Interviewer: The target is an archaeal MazF family transcriptional regulator, with this sequence: MKGKIVLIPFPFTDLKTVKKRPALVILEREHDVTVAFISSKIPDHLDKYTVVINKEHLEFKLTGLKVDSTIYLDKLSTVKKDLISGEIGEIGSLLRMQINERLKKIFLL

The starting nanobody is: QVQLVETGGGLVQPGGSLKLSCAASGSISRVLLVGWYRQAPGKQRELVATMDYEDITFSEDSVKGRFTISRDNAKNTVYLQMNSLKPEDTAVYYCNANVYIRRSASYWGQGTQVTVSS

In silico complex, binder last:
């Protein structure tokens, strides 16, 4: 599942409803996955913690995203696999290189 | 609105070197990705190398180790250093910038010819 873009519940907007949001699978274990948050907001300041995927990106269609989006590599969650309601796409080789290099920089101790 | 102009193409012998330049007219302060593409006669345009806003580079396997993308933000210029050139590198080389200035946009240059022949 690593590199897949999945839909997971996002409970932070309304206690009465749960919205499904896209997330990037970074790590997979037997019963859970660790995902990076994806938002439709484009940051005002670009830095190493974000990867922007706009509609002009070569791999945009492969991701299954519908609007310009940002992957937040510093906003991670571990969730049970049974909370995954669907897979919408994946990152390609260009995004994998970009993201892997960012992860190296972000998690260097 | 951004215009991109490539220079530095030409005729070179196998094993030679060229440095391509892509000058931008206009603001590229929020460049998401800059890159070089090439198109040989009768073939589809293919990616050669890219650089993102954190200077992370990507190169196609056929040019890895021989071509280096770089940029000079003070001059609004992107470069492609091409070493150990081979006849299969013969193509028109295009500069591309994928930017976010209030909205997403993609800009292409007109291209510069590179010919590697004895």
């Amino acid at each position: 599942m690593k590199g897949k873009i999945v839909l997971i519940p996002f409970p932070f907007t309304d206690l009465k409803t749960v919205k499904k949001r896209p997330a990037l699978v970074i790590l997979e274990r037997e019963h859970d996955v660790t995902v990076a948050f994806i938002s439709s907001k484009i940051p005002d300041h670009l830095d190493k913690y974000t990867v922007v995927i706009n509609k002009e990106h070569l791999e945009f269609k492969l991701t299954g995203l519908k609007v310009d989006s940002t992957i937040y590599l510093d906003k991670l969650s571990t969730v049970k696999k049974d909370l995954i309601s669907g897979e919408i796409g994946e990152i390609g080789s260009l995004l994998r290189m970009q993201i892997n290099e960012r992860l190296k920089k972000i998690f260097l101790l | 609105q951004v215009q991109l102009v490539e220079t530095g193409g030409g005729l070179v012998q196998p094993g030679g070197s060229l440095k391509l330049s892509c000058a931008a007219s206009g603001s590229i302060s929020r460049v998401l990705l800059v890159g070089w593409y090439r198109q040989a006669p009768g073939k589809q345009r293919e990616l050669v190398a890219t650089m993102d806003y954190e200077d992370i580079t990507f190169s196609e396997d056929s040019v890895k180790g021989r071509f280096t993308i770089s940029r000079d933000n003070a001059k609004n210029t992107v470069y492609l250093q091409m070493n150990s050139l081979k006849p299969e590198d013969t193509a028109v080389y295009y500069c591309n910038a994928n930017v976010y200035i209030r909205r997403s946009a993609s800009y292409w240059g007109q291209g510069t010819q590179v010919t590697v022949s004895s």

Designer: Nothing here is measured; all structures and binding effects are predictions.

Interviewer: Numbering each chain sequentially, what does the binder mutation p.Tyr53Arg do in CDR2?

Designer: Computed binding is about unchanged, so the starting design remains the running best. Tyr53 lies against the target's Leu46, Asp47 and Arg102 and hydrogen-bonds to Thr50. Arginine keeps only the Leu46 contact and brings a positive charge near Arg102. The contacts don't explain why this is tolerated.

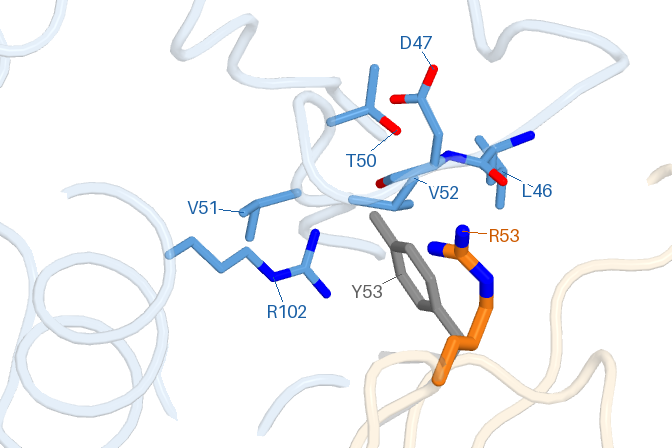
Binder p.Tyr53Arg, old side chain gray and new orange, with target residues including Leu46, Asp47, Thr50 and Arg102 in blue. Throughout, dashed lines are the polar contacts of just the one model drawn; the text counts only contacts that most of the models share.

Interviewer: What about p.Asn98His with p.Ser106Arg, in CDR3?

Designer: That mutant scores far below the running best. Asn98 hydrogen-bonds to target Asn54, and Ser106 rests against target Glu56. Larger residues may crowd this loop, but the mutant cannot be placed reliably, so its contacts are unknown.

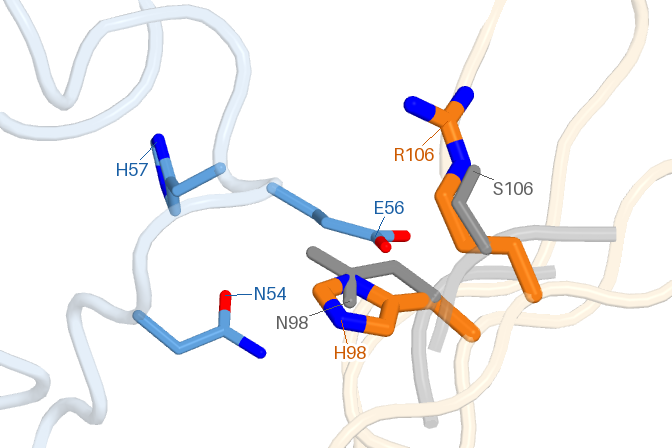
Mutations p.Asn98His and p.Ser106Arg, with target Asn54, Glu56 and His57.

Interviewer: And p.Arg30Lys in CDR1 with p.Asp52Ala in CDR2?

Designer: Computed binding goes down sharply, leaving no dependable structure. Arg30 normally bonds to the backbone of target Asp44, while Asp52 bonds to target Gln98 and forms a salt bridge with Arg102. Alanine can supply neither of those aspartate interactions, though either mutation could be responsible.

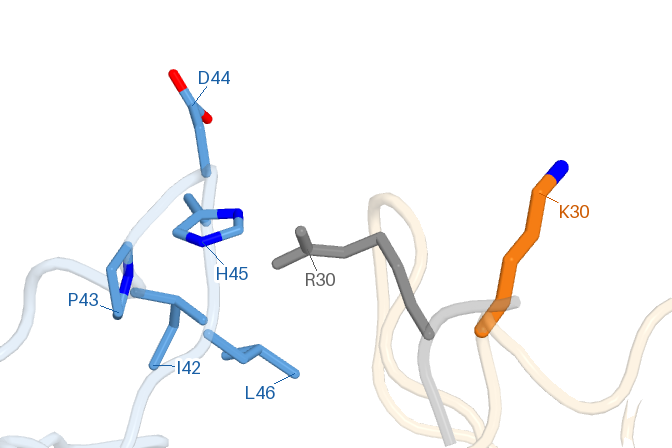
Mutation p.Arg30Lys laid onto the earlier design's pose, with target Ile42 through Leu46.

Interviewer: How does p.Tyr53Phe with p.Ile56Asp fare?

Designer: It is predicted to be very harmful, and its placement is uncertain. Phenylalanine lacks the hydroxyl for bonding to target Thr50. Ile56 touches target Glu101, so aspartate there might bring two negative charges together.

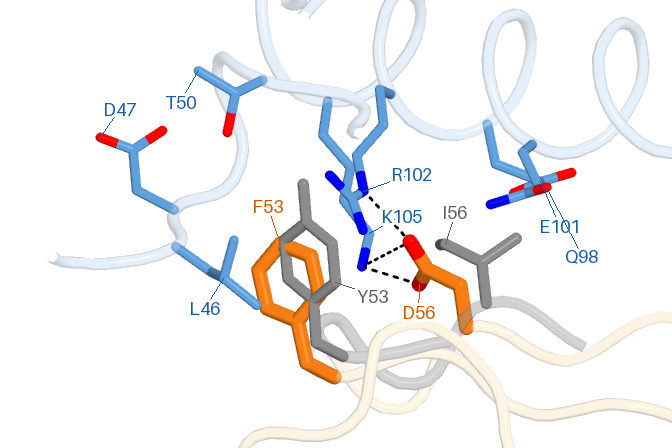
Mutations p.Tyr53Phe and p.Ile56Asp, with target Leu46, Thr50, Glu101 and Arg102.

Interviewer: What happens with p.Arg30Val and p.Ser104Tyr?

Designer: The pair badly underperforms in silico, with no trustworthy binding orientation. Valine cannot reproduce arginine's bond to target Asp44, and tyrosine may be too bulky where the CDR3 serine bonds to target Asn54 and Asp68.

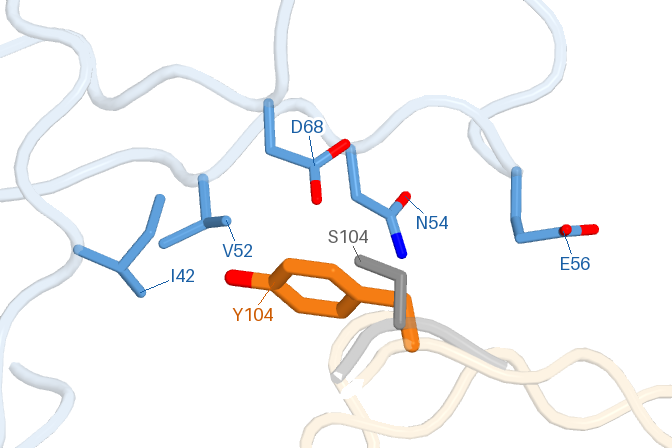
Mutation p.Ser104Tyr, with target Asn54, Glu56 and Asp68.

Interviewer: And p.Asn98Gln with p.Tyr100Trp?

Designer: Computed binding goes down. The longer Gln98 bonds to the backbone of target Glu56 instead of to Asn54. Trp100 keeps tyrosine's contact with target Ile42 and adds a bond to Asp68. Binder Ser104 also lets go of Asn54, so the new bonds may not compensate for those lost.

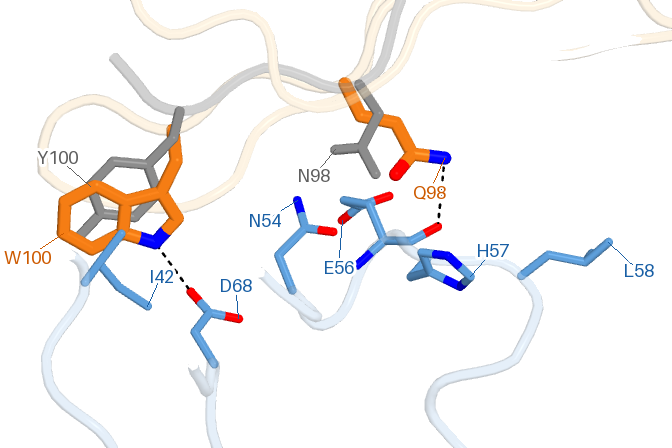
Mutations p.Asn98Gln and p.Tyr100Trp, with target Ile42, Asn54, Glu56 and Asp68.

Interviewer: What does p.Arg30His do alone?

Designer: It is predicted to be harmless, but no gain, so the starting design stays. Histidine loses the bond to target Asp44 and finds no lasting replacement, suggesting that this bond is dispensable here.

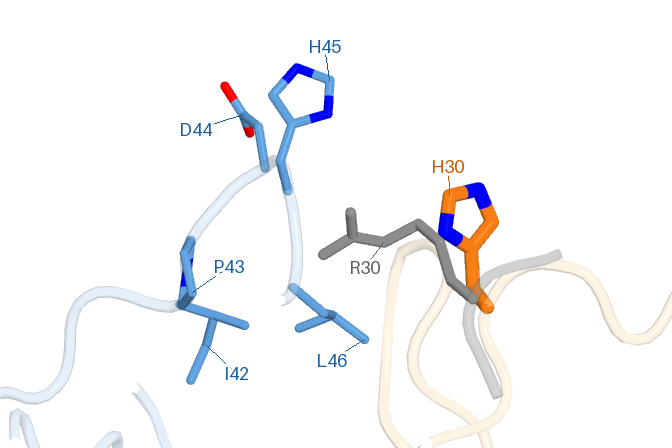
Mutation p.Arg30His, with target Pro43, Asp44 and His45.

Interviewer: How about p.Phe58Tyr in CDR2 with p.Ile101Gly in CDR3?

Designer: This mutant scores above the starting design and becomes the running best. Tyr58 covers the same helical target residues as phenylalanine: Ser93, Leu94 and Met97. Position 101 has no stable contact before or after. Elsewhere, binder Ile56 reaches target Arg102 and binder Tyr100 reaches Leu46, while binder Tyr53 loses a bond to Thr50. Glycine might let CDR3 settle differently, but neither mutation can be credited alone.

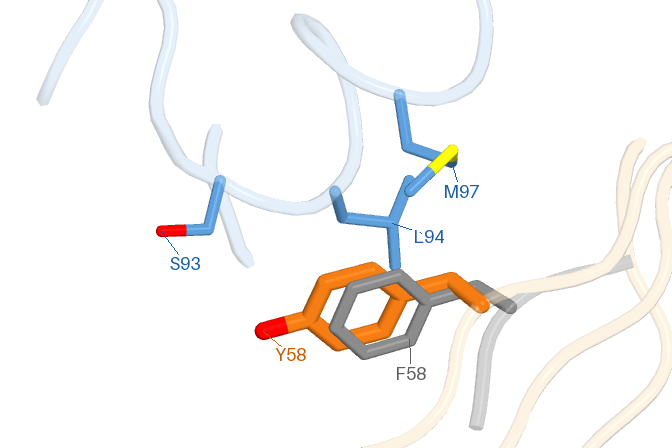
Mutation p.Phe58Tyr, with target Ser93, Leu94 and Met97.

Interviewer: What does p.Tyr53Arg do on this background?

Designer: Now computed binding goes up, and the mutation is carried forward. Arginine keeps target Leu46 but gives up Asp47, Arg102 and the Thr50 backbone bond. Binder Ile56 gains target Met97, while binder Leu32 and Glu54 lose some packing. That hardly explains the gain, but the mutation's effect evidently depends on its background.

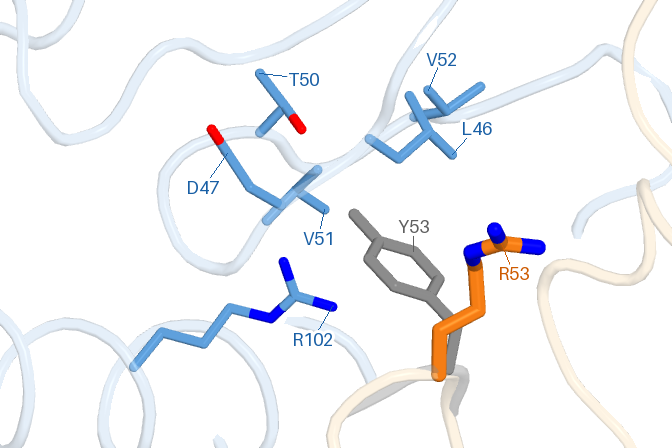
Mutation p.Tyr53Arg, with target Leu46, Asp47, Thr50 and Arg102.

Interviewer: And p.Asn98Gln with p.Ala105Arg?

Designer: Together they score far below the running best. Gln98 only grazes target Asn54, where asparagine makes a hydrogen bond, and binder Ser104 trades Asn54 for Asp68. Arg105, like alanine, hardly reaches target Glu56, despite their opposite charges. Losing the hold on Asn54 is again a plausible cause.

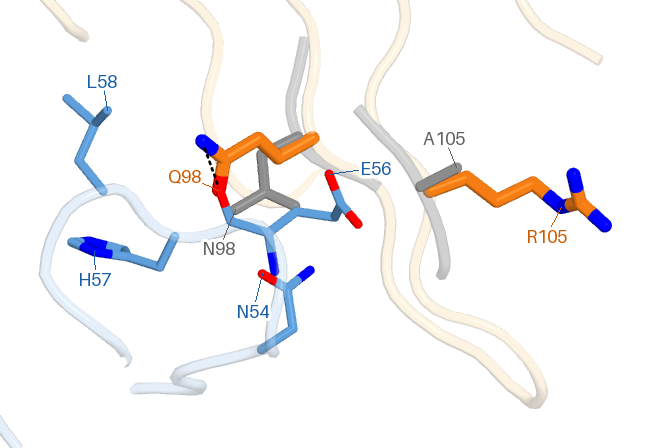
Mutations p.Asn98Gln and p.Ala105Arg, with target Asn54, Glu56, His57 and Leu58.

Interviewer: What about p.Leu32Gln in CDR1 with p.Arg53Trp?

Designer: The pair outperforms the running best in silico and replaces it. Gln32 sits against target Val52, as leucine does. Trp53 spreads beyond target Leu46 to Asp47 and Arg102, and binder Glu54 gains a salt bridge to Arg102. A broad, uncharged ring probably suits that positive neighbour better than arginine, although Gln32 may contribute too.

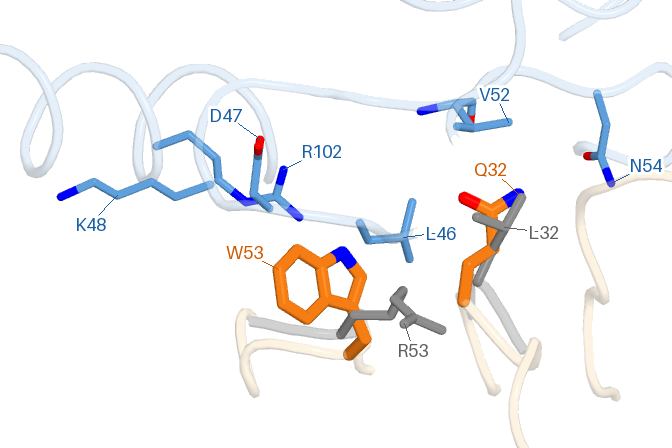
Mutations p.Arg53Trp and p.Leu32Gln, with target Leu46, Asp47, Val52 and Arg102.

Interviewer: How does p.Ser104Asn fare?

Designer: It is predicted to be harmful. Ser104 now hydrogen-bonds to target Asn54, Glu56 and Asp68, whereas asparagine holds none of them steadily. Polarity alone seems insufficient; this spot probably needs serine's small size as well.

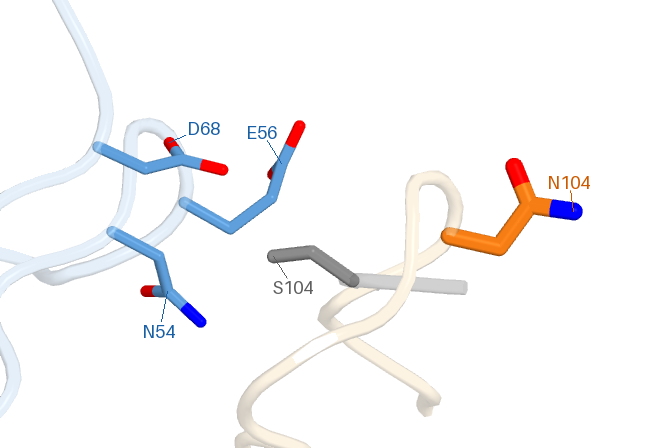
Mutation p.Ser104Asn, with target Asn54, Glu56 and Asp68.

Interviewer: And p.Trp53Tyr with p.Gly101Thr?

Designer: Computed binding goes down. Tyrosine keeps tryptophan's packing and adds hydrogen bonds to target Asp47, Thr50 and Arg102, while Thr101, like glycine, merely brushes the target. However, binder Glu54 loses its salt bridge and binder Ser104 its bond to Glu56. Local gains may be outweighed by losses elsewhere.

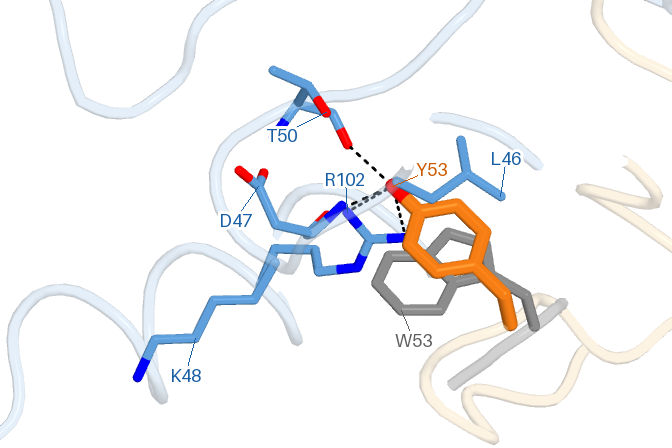
Mutation p.Trp53Tyr, with target Leu46, Asp47, Thr50 and Arg102.

Interviewer: What does p.Asp52Thr do?

Designer: It scores below the running best. Threonine touches target Gln98 but lacks aspartate's hydrogen bond to it and the salt bridge to Arg102. Binder Trp53 loses Arg102 too. This single mutation suggests that the negative charge helps organize CDR2 around that arginine.

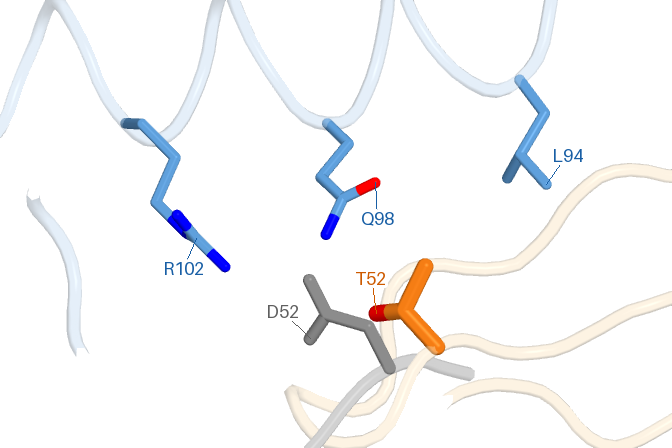
Mutation p.Asp52Thr, with target Leu94, Gln98 and Arg102.

Interviewer: How about p.Asp52Tyr with p.Ile56Leu?

Designer: Computed binding drops steeply, and no reliable complex emerges. Tyrosine replaces the charge facing target Arg102 with a bulky ring. Leucine's different branching may also disturb isoleucine's fit against target Met97, Gln98, Glu101 and Arg102.

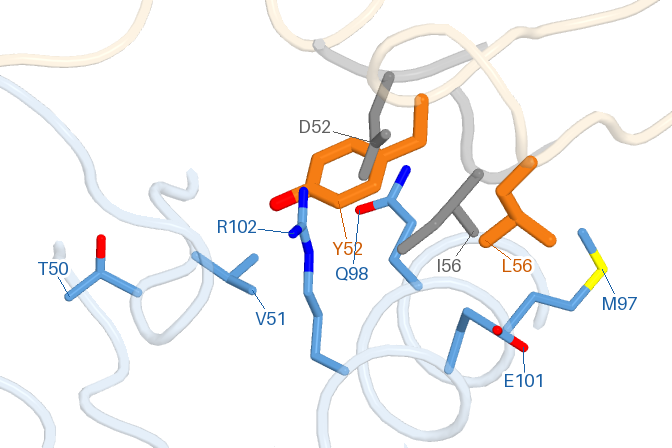
Mutations p.Ile56Leu and p.Asp52Tyr, with target Met97, Gln98, Glu101 and Arg102.

Interviewer: And p.Arg30Lys by itself?

Designer: It underperforms in silico. Lysine keeps the charge but only skims target Asp44, losing arginine's backbone bond. Binder Tyr100 also shifts its bond from the backbone of Asp44 to that of Leu46. Since histidine is tolerated in the starting design, losing arginine's bond is probably not the whole explanation.

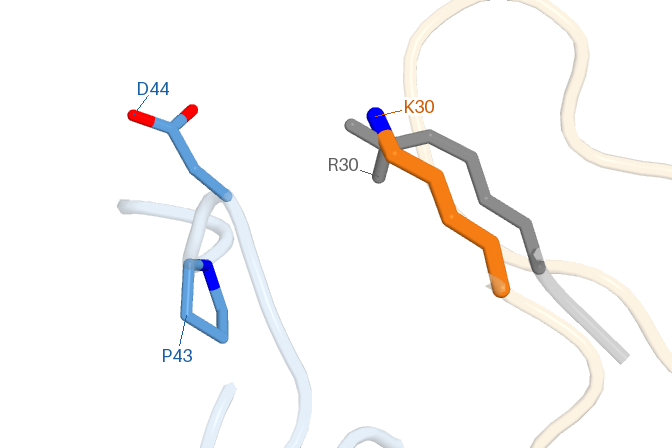
Mutation p.Arg30Lys, with target Pro43 and Asp44.

Interviewer: What about p.Trp53Leu with p.Ser106Arg?

Designer: That combination is predicted to be harmful. Leucine retains target Leu46 but loses Asp47 and Arg102, and binder Glu54 loses its salt bridge. Arg106 lies against target Glu56 as serine does, without pairing charges. Reduced coverage at position 53 may matter, but the effects aren't separable.

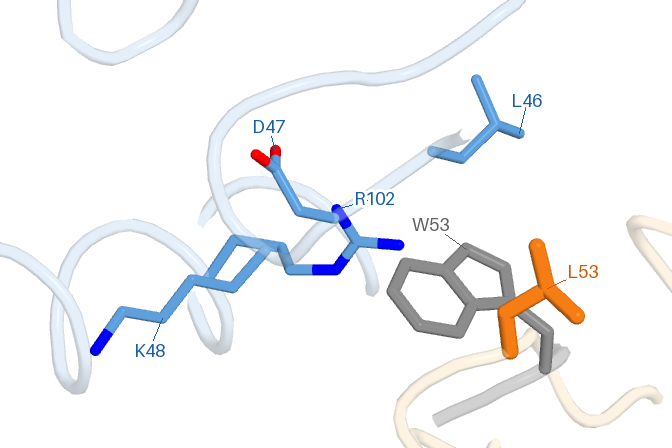
Mutation p.Trp53Leu, with target Leu46, Asp47, Lys48 and Arg102.

Interviewer: Which design is best overall?

Designer: The one carrying p.Leu32Gln, p.Tyr53Trp, p.Phe58Tyr and p.Ile101Gly. Its computed binding is far above the starting design's, and its interface is confidently predicted. Its sequence is: QVQLVETGGGLVQPGGSLKLSCAASGSISRVQLVGWYRQAPGKQRELVATMDWEDITYSEDSVKGRFTISRDNAKNTVYLQMNSLKPEDTAVYYCNANVYGRRSASYWGQGTQVTVSS

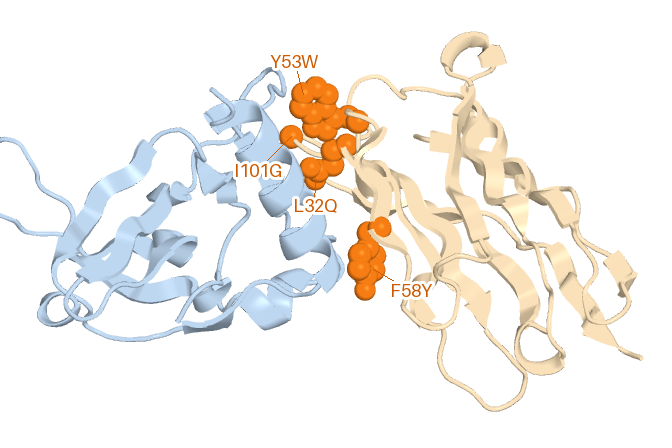
The final complex, target pale blue and binder pale orange, with side chains that differ from the start as orange spheres.

Interviewer: What does this target want from a binder?

Designer: The predictions favor a CDR2 that surrounds target Arg102 with the acidic Asp52 and Glu54 and a broad aromatic at 53, with tryptophan in the best combination. Hydrophobic Ile56 and aromatic Tyr58 cover the target helix spanning Ser93 to Arg102.

In CDR3, they favor the compact, polar Asn98 and Ser104, which bond to target Asn54, with serine also reaching Glu56 and Asp68. Binder Arg30 and Tyr100 hold the backbone of target Asp44, while binder Gln32 and framework Leu47 cover target Val52 and Leu58, respectively.

They disfavor removing the charge at binder position 52, enlarging 104, or putting lysine at 30. Larger residues at 98, arginine at 106 and replacements for Ile56 also look risky, though that evidence comes only from paired mutations.